Designing an antibody against an archaeal Lrp/AsnC family regulator

A surface that mixes charged and hydrophobic side chains poses a chemical problem: a binder must cover the nonpolar parts without stripping water from charges that it leaves unpaired. The target here, an Lrp/AsnC family transcriptional regulator from a Candidatus Bathyarchaeota archaeon, presented such a surface.

Target sequence: MVIIYVLVVTEVGKENEIAKELSKIKGVTEAKTVYGEFDVVARIEAENLKEVDEIITTVRKVSGIIRTVTLISA

Starting antibody Fv: VH: QVQLVQSGAEVKKPGSSVKVSCKASGYTFTKYEINWVRQAPGQGLEWMGWIVPVNGLAYYNPKFKGRVTITADKSTSTAYMELSSLRSEDTAVYYCARFDDEEGLQYWGQGTTVTVSS VL: DIVMTQSPDSLAVSLGERATINCRSSQSDSKIILFQSLEWYQQKPGQPPKLLIYKAYTRASGVPDRFSGSGSGTDFTLTISSLQAEDVAVYYCFHGGGLPDTFGGGTKVEIK

A model of the two together, with the target as the first chain:
């Protein structure tokens, strides 16, 4: 099992919409709007690296995301 | 048509600072990040950092140890890279480039030559 | 920090023959290079880099189909199936996924 955190910068005003959309993706265990430099944080659980790539592909297709930063849990 | 136009060549003394500008046009400046990349003569590409102009969030290559500052001015659609405490090894061509989730660093500025000479 | 290691540093290939360039994450533990963030760039002297491949496998607009990307995990490959004279350049892999963003050291491709 691989645990991933994705930090997201969104277009202005799309933070809540994007958090809701990310929460619906299989493998995304949590997606929350946050205060600070990033707008949304998503937690992903996956069985292997191939599944991580598939989930991240789906995340990046969400409209209104400007940039993601992917962090692998130690 | 997306364009990134950089400021002109600079000749600097060691210990000084340089600030390179990158004027963006042909797209909504706040929807994309800008990356800065340099290349010393005969050397490879070296990523310096990126900025997301919508909120000013920037990330830096730790190699530069706080000598680089990247900023953006939304009102003029211009990104800036400032490098301080210049050394001769900072002599390079400095590029800005727009990052796109779908196409990566598709659009590049023309490059700005910075020469640091004693 | 992730270091992207390219091999070979330089490569001499006869016209019409295959050129193969490798890019590997130097990370020894749990760090992962996602194919979504892996790109290949071509650079000719005096010019900015030009995007060839993004998302590890997808050719950028206008890039000939002799260029292809492959690999996964920590190992990626750029292949030029039939080298042309205009393909003489330095090629760079790039990881833009925020771990941190970084270029490989480059591979110079020449005609043998």
């Amino acid at each position: 099992m691989v645990i991933i955190y994705v930090l997201v910068v969104t277009e202005v005003g799309k933070e809540n919409e994007i958090a809701k959309e990310l929460s619906k993706i299989k493998g995304v265990t949590e997606a929350k709007t946050v205060y600070g430099e990033f707008d949304v944080v998503a937690r992903i659980e996956a069985e292997n690296l191939k599944e991580v790539d598939e989930i991240i592909t789906t995340v990046r297709k969400v409209s209104g995301i400007i940039r993601t930063v992917t962090l692998i849990s130690a | 048509q997306v364009q990134l136009v950089q400021s002109g060549a600079e000749v600097k003394k060691p210990g000084s600072s340089v600030k390179v500008s990158c004027k963006a046009s042909g797209y909504t400046f706040t929807k994309y990040e800008i990356n800065w990349v340099r290349q010393a003569p005969g050397q490879g590409l070296e990523w310096m950092g990126w900025i997301v102009p919508v909120n000013g969030l920037a990330y830096y290559n730790p190699k530069f140890k706080g000598r680089v500052t990247i900023t953006a001015d939304k009102s003029t659609s211009t990104a800036y890279m400032e490098l301080s405490s210049l050394r001769s090894e900072d002599t390079a061509v400095y590029y800005c480039a727009r990052f796109d989730d779908e196409e990566g660093l598709q659009y590049w500025g023309q490059g700005t030559t910075v020469t640091v000479s004693s | 920090d992730i270091v992207m290691t390219q091999s070979p540093d330089s490569l001499a290939v006869s016209l019409g023959e295959r050129a193969t360039i490798n890019c590997r994450s130097s990370q020894s533990d749990s760090k992962i290079i996602l194919f979504q963030s892996l790109e290949w760039y071509q650079q000719k002297p005096g010019q900015p880099p030009k995007l060839l491949i993004y998302k590890a496998y997808t050719r950028a607009s206008g890039v000939p189909d002799r260029f292809s990307g492959s690999g996964s995990g920590t190992d990626f490959t750029l292949t030029i199936s039939s080298l042309q004279a205009e393909d003489v350049a330095v090629y760079y892999c790039f990881h833009g996924g925020g771990l941190p963003d970084t270029f490989g050291g480059g591979t110079k491709v020449e005609i043998k």

All structures and binding outcomes were computed rather than measured. Numbering runs sequentially along each chain. Binder residues are labelled heavy-chain or light-chain, and unlabelled residues belong to the target.

Initially, heavy-chain E33 and light-chain D101 formed salt bridges with target R67. CDR-H2 covered E37, F38 and I66, while CDR-L1 lay against the helix bearing D53, T57 and R60. Each trial modified the best design so far, the incumbent.

1. Heavy-chain N55->K left the antibody a stronger predicted binder. In CDR-H2, the asparagine had hydrogen-bonded to the E37 backbone. The longer lysine packed against V9 and formed a salt bridge with D39, so both its hydrocarbon stem and its charged tip probably helped. It was kept.

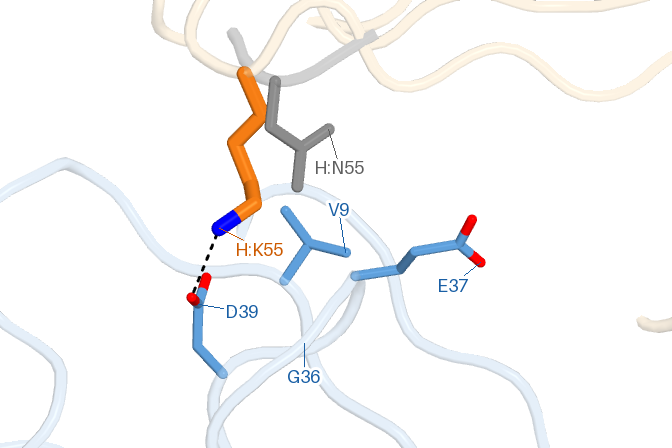
Heavy-chain N55->K, with the old side chain gray, the new one orange, and target V9, G36, E37 and D39 blue. In every panel, a dashed line is a polar contact in that particular model; some don't hold up in repeat predictions, and the text doesn't count them.

2. Scoring heavy-chain V52->I + F99->R suggested better binding, and both were kept. Isoleucine extended the valine's contact with I66 to V9 and R67. In CDR-H3, arginine traded packing on R67 for a seemingly unfavorable place near positive R60 and R67, but heavy-chain D101 gained a salt bridge to R67. Neither substitution could be credited alone.

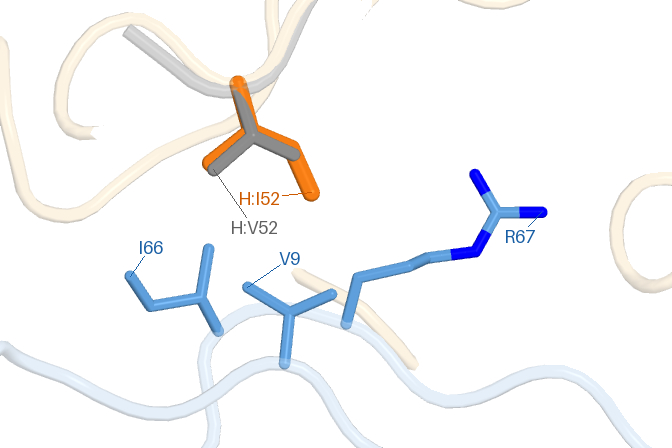
Heavy-chain V52->I beside target V9, I66 and R67.

3. The predicted effect of light-chain F35->K + Q36->I + G97->E was reduced engagement. Lysine still touched D53, and glutamate gained bonds to R60, T68 and T70. However, the glutamine's side-chain hydrogen bonds to D53 and T57 vanished, as did the bridge from heavy-chain D101 to R67. These losses may have outweighed the gains, and the incumbent stayed.

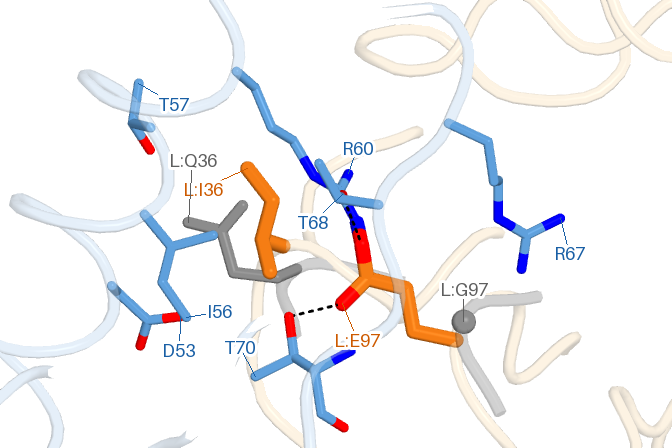
Light-chain Q36->I + G97->E beside target D53, T57, R60, T68 and T70.

4. The binder bearing heavy-chain R99->D + D101->Y + light-chain Q36->W fell far below the incumbent in the predictions. The new aspartate found no stable partner, tyrosine replaced salt bridges to R60 and R67 with packing, and tryptophan touched R60 without the glutamine's hydrogen bonds. The pose shifted, perhaps to accommodate the added bulk.

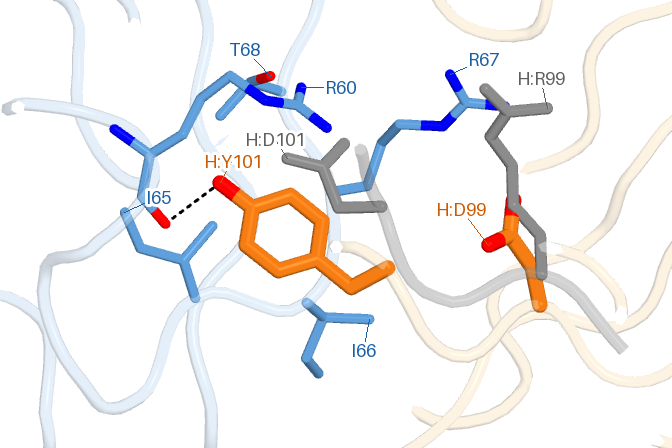
Heavy-chain R99->D + D101->Y beside target R60, I65, I66, R67 and T68.

5. Had the incumbent taken on light-chain Q36->I alone, the expected result would have been weaker binding. Isoleucine packed against D53, I56 and T70 but could not supply the glutamine's side-chain hydrogen bonds. Heavy-chain D101 again lost its bridge to R67, so the cost in this background may have been partly indirect.

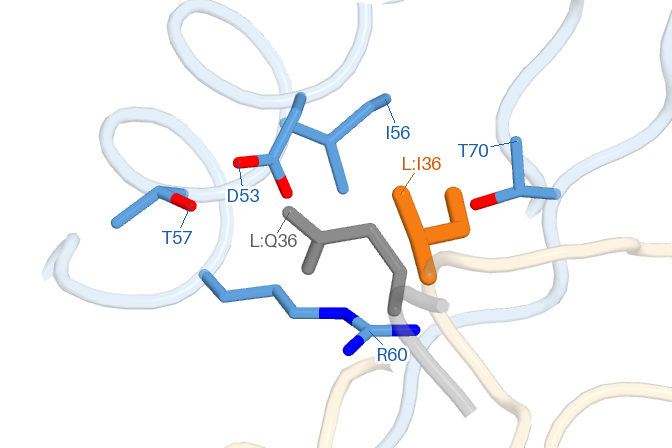
Light-chain Q36->I beside target D53, I56, T57, R60 and T70.

6. Heavy-chain Y59->W + light-chain G96->N + G98->R was a predicted setback. Tryptophan gave up the tyrosine's contacts with E37 and F38, and heavy-chain D101 lost bonds to R67 and T68. New CDR-L3 contacts, asparagine with R60 and arginine with I72, apparently did not compensate.

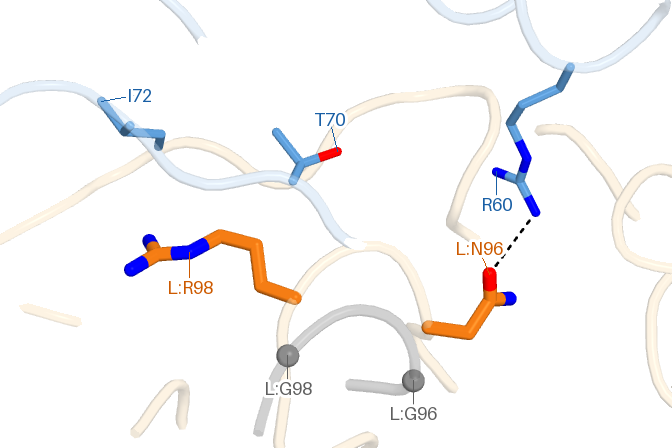
Light-chain G96->N + G98->R beside target R60, T70 and I72.

7. Heavy-chain K31->L left the antibody a weaker predicted binder. Both CDR-H1 side chains packed against E11, and heavy-chain D101 lost its packing on T68. The contacts explained little, although lysine's positive charge may have suited the acidic E11.

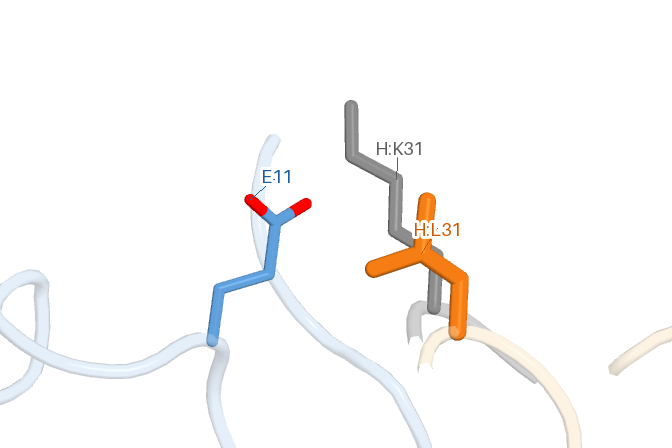
Heavy-chain K31->L beside target E11.

8. Scoring heavy-chain R99->K suggested essentially unchanged binding. Lysine remained near R67 but was no longer close to R60, while heavy-chain D101 lost its bridge to R67. Reduced repulsion may have balanced reduced attraction, and arginine stayed.

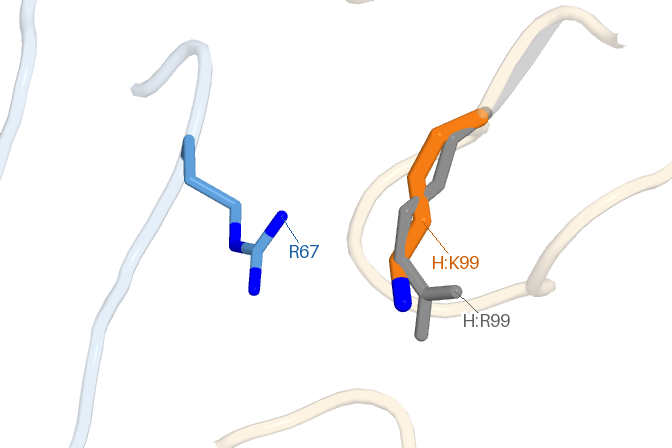
Heavy-chain R99->K beside target R67.

9. With heavy-chain D101->Y + E102->A + light-chain F35->S, modelled engagement was comparable to that of the incumbent, which stayed. Tyrosine exchanged the aspartate's polar bonds for packing that extended to I65 and I66. Alanine still touched R60, and serine hydrogen-bonded to D53 where phenylalanine had packed. The aspartate's salt bridges therefore seemed replaceable.

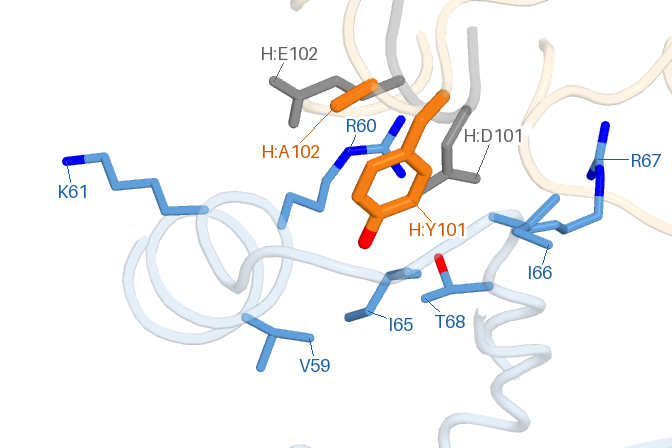
Heavy-chain D101->Y + E102->A beside target R60, K61, I65, I66 and R67.

10. The binder bearing heavy-chain E33->Q + I52->M was predicted to underperform the incumbent by a wide margin. No reliable pose emerged, so new contacts could not be read. Removing the charge that paired with R67 was a plausible cause, but so was disturbing the isoleucine's fit against V9, I66 and R67.

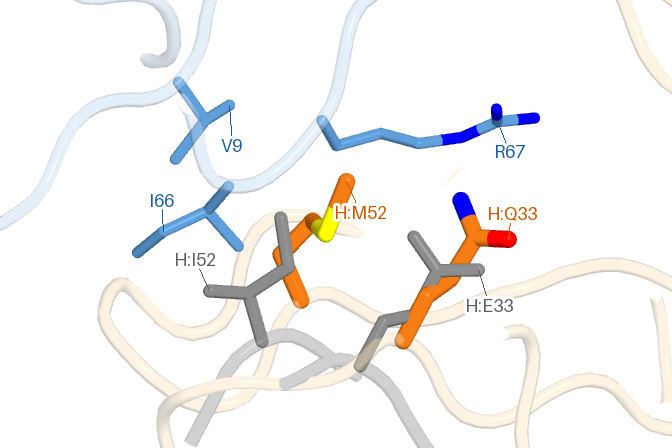
Heavy-chain E33->Q + I52->M with target V9, I66 and R67.

11. When the binder took on heavy-chain D101->I + light-chain G96->D + G97->E, predicted binding improved, and all three were kept. Isoleucine gave up the aspartate's salt bridges and packed against R60, I65, I66 and R67. Where glycines had offered no side chains, both new CDR-L3 acids paired with R60, and the glutamate hydrogen-bonded to T68 and T70. The gain plausibly came from dividing the work, with one loop pairing charge and the other covering nonpolar surface.

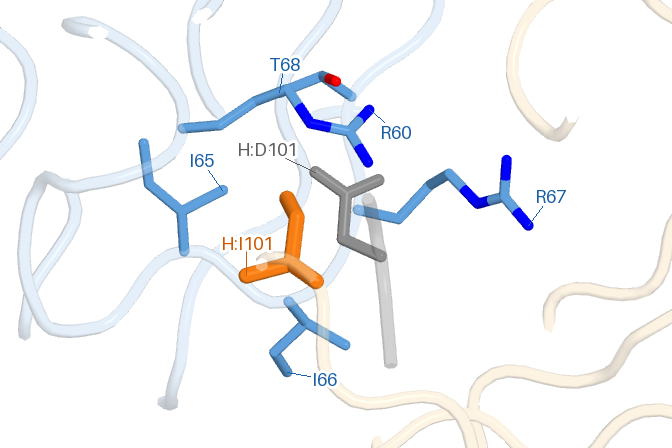
Heavy-chain D101->I beside target R60, I65, I66, R67 and T68.

12. Heavy-chain E33->L + R99->K + light-chain L99->Q was a large computed setback. The new leucine touched I66 and R67 but could form no salt bridge, lysine had no lasting contact, and glutamine only grazed V69, where leucine had packed. Since the lysine had been tolerated earlier, suspicion fell on the other two substitutions.

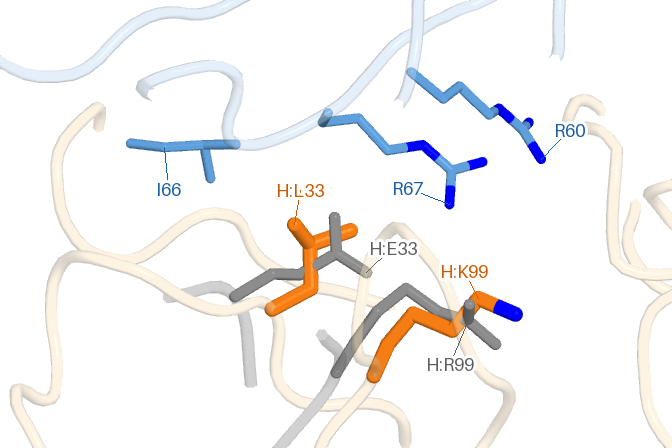
Heavy-chain E33->L + R99->K beside target R60, I66 and R67.

13. Heavy-chain E33->V + N35->H left the antibody a weaker binder in the model. Valine replaced the salt bridge to R67 with simple packing, and histidine, like asparagine, scarcely reached that residue. Heavy-chain I52 and I101 also lost contact with I66. Again, hydrophobic contact seemed a poor substitute for the glutamate's charge.

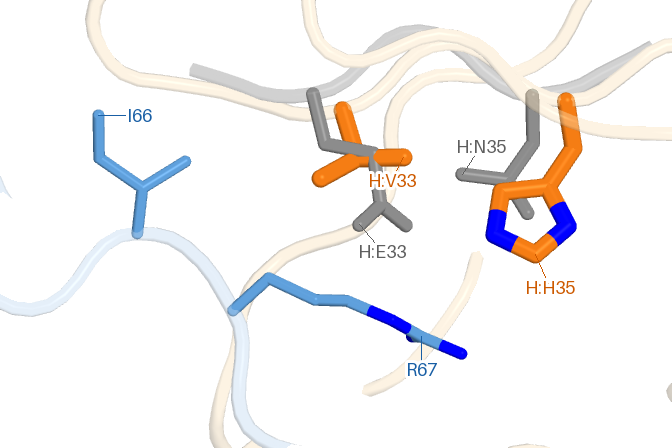
Heavy-chain E33->V + N35->H beside target I66 and R67.

14. Scoring heavy-chain I52->F + L57->F + light-chain I32->F suggested far poorer binding. The rings replacing isoleucines kept the same partners, but heavy-chain F57 lost F38, and heavy-chain K55 no longer packed on V9. Aromatic bulk may have crowded CDR-H2, though the contacts hardly explained so large a loss.

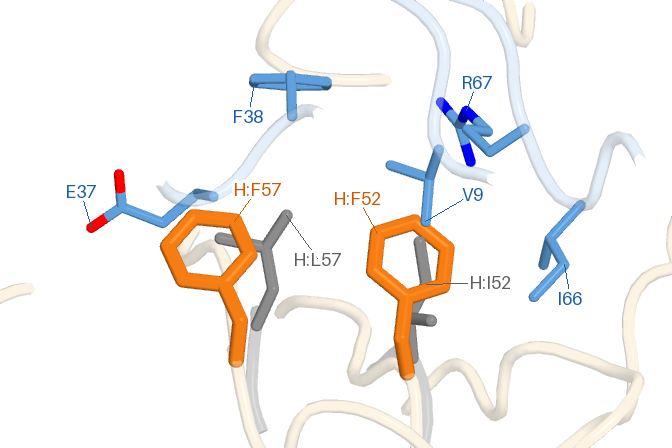
Heavy-chain I52->F + L57->F beside target V9, E37, F38, I66 and R67.

15. The effect of light-chain I32->V on predicted engagement was negligible. The smaller side chain touched L49 instead of I72, apparently exchanging one hydrophobic contact for a similar one. The incumbent stayed.

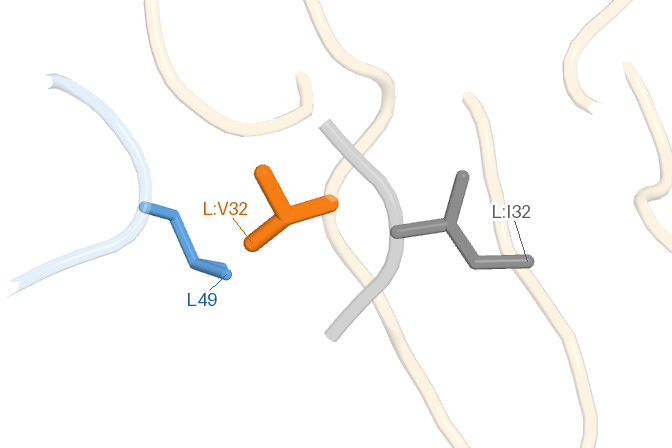
Light-chain I32->V beside target L49, with the old binder superimposed on the new pose.

16. The binder bearing heavy-chain I101->V + light-chain F35->Y was predicted to perform like the incumbent and was not adopted. Valine lost I65 but retained R60, I66 and R67, while tyrosine reproduced the phenylalanine's contacts with D53. These conservative substitutions apparently preserved enough packing.

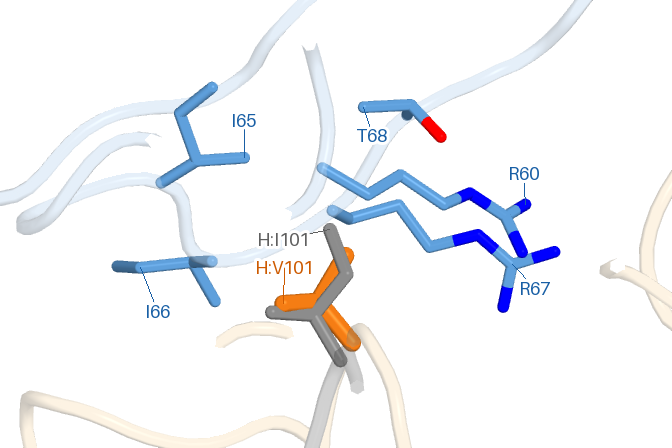
Heavy-chain I101->V beside target R60, I65, I66, R67 and T68.

17. When the binder took on light-chain F35->K + Q36->I + P100->T, computed binding improved, and all three were kept. Lysine maintained the contacts with D53, whose charge it complemented. Isoleucine lost I56 but still packed on T57 and R60, with backbone hydrogen bonds to D53 and R60. Threonine, like proline, made no persistent contact, while heavy-chain Y59 regained its hydrogen bond to E37. The first two substitutions had been in the losing set of trial 3, so the remodelled surroundings of R60, or an indirect effect of threonine, may have made the difference.

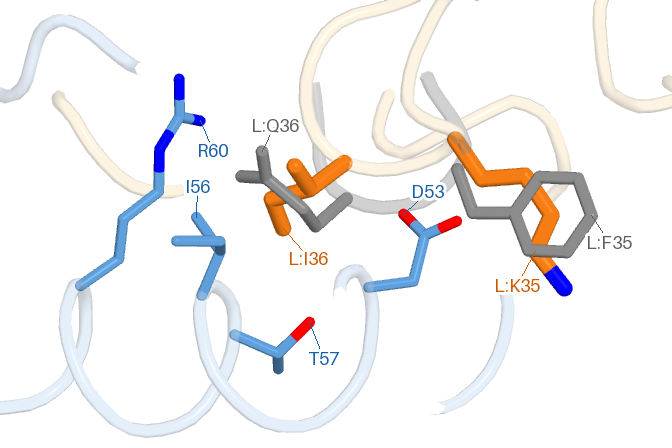
Light-chain F35->K + Q36->I beside target D53, I56, T57 and R60.

18. Light-chain I32->V + I33->L was predicted to be a wash, and the incumbent stayed. Valine retained the contact with L49, and neither side chain at the neighboring position engaged the target steadily, which probably explained the tolerance.

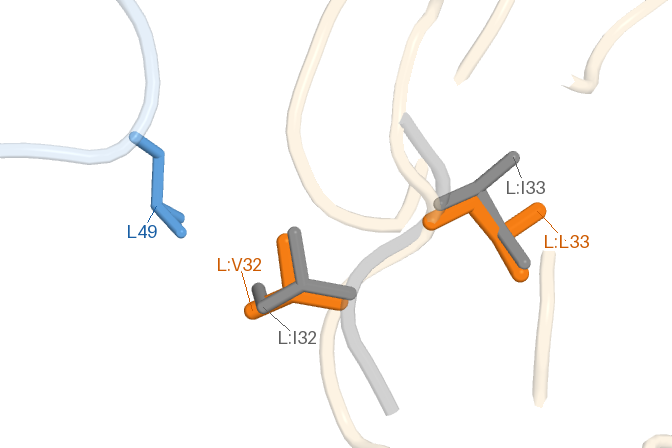
Light-chain I32->V + I33->L beside target L49.

The best design came from trial 17 and was predicted to bind far better than the start, with a confidently modelled interface. It carried heavy-chain V52->I + N55->K + F99->R + D101->I and light-chain F35->K + Q36->I + G96->D + G97->E + P100->T.

Final sequence: VH: QVQLVQSGAEVKKPGSSVKVSCKASGYTFTKYEINWVRQAPGQGLEWMGWIIPVKGLAYYNPKFKGRVTITADKSTSTAYMELSSLRSEDTAVYYCARRDIEEGLQYWGQGTTVTVSS VL: DIVMTQSPDSLAVSLGERATINCRSSQSDSKIILKISLEWYQQKPGQPPKLLIYKAYTRASGVPDRFSGSGSGTDFTLTISSLQAEDVAVYYCFHDEGLTDTFGGGTKVEIK

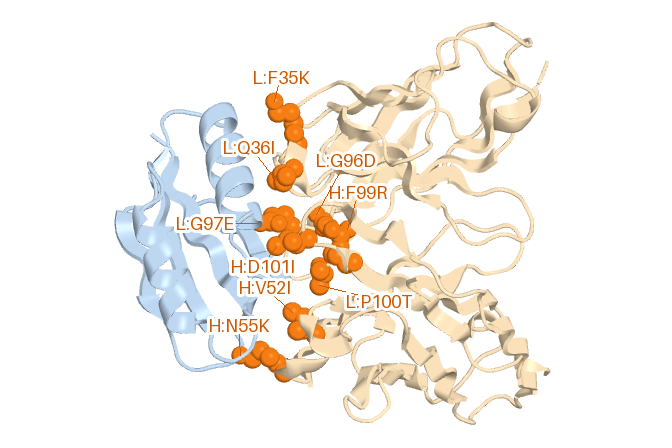
The final complex, with the target pale blue, the binder pale orange, and side chains differing from the start as orange spheres.

Overall, the predictions favored surrounding target R60 and R67 with both acids and nonpolar packing. Heavy-chain E33 and light-chain D101 paired with R67, and light-chain D96 and E97 paired with R60. Branched aliphatic side chains at heavy-chain 52 and 101 covered the adjoining V9, I65 and I66. The only gain isolated to one substitution came from lysine at heavy-chain 55, which reached D39. Along the helix, light-chain 32 accepted either isoleucine or valine, light-chain 35 tolerated varied chemistry, and the value of isoleucine at light-chain 36 appeared to depend on its surroundings.

The predictions disfavored leucine in place of heavy-chain K31 and every design that neutralized heavy-chain E33. Designs with new or larger aromatic rings at heavy-chain 52, 57 or 59, or light-chain 36, also lost ground. The glutamate and aromatic substitutions were tested only in combinations, but the pattern favored keeping that acid and avoiding added bulk.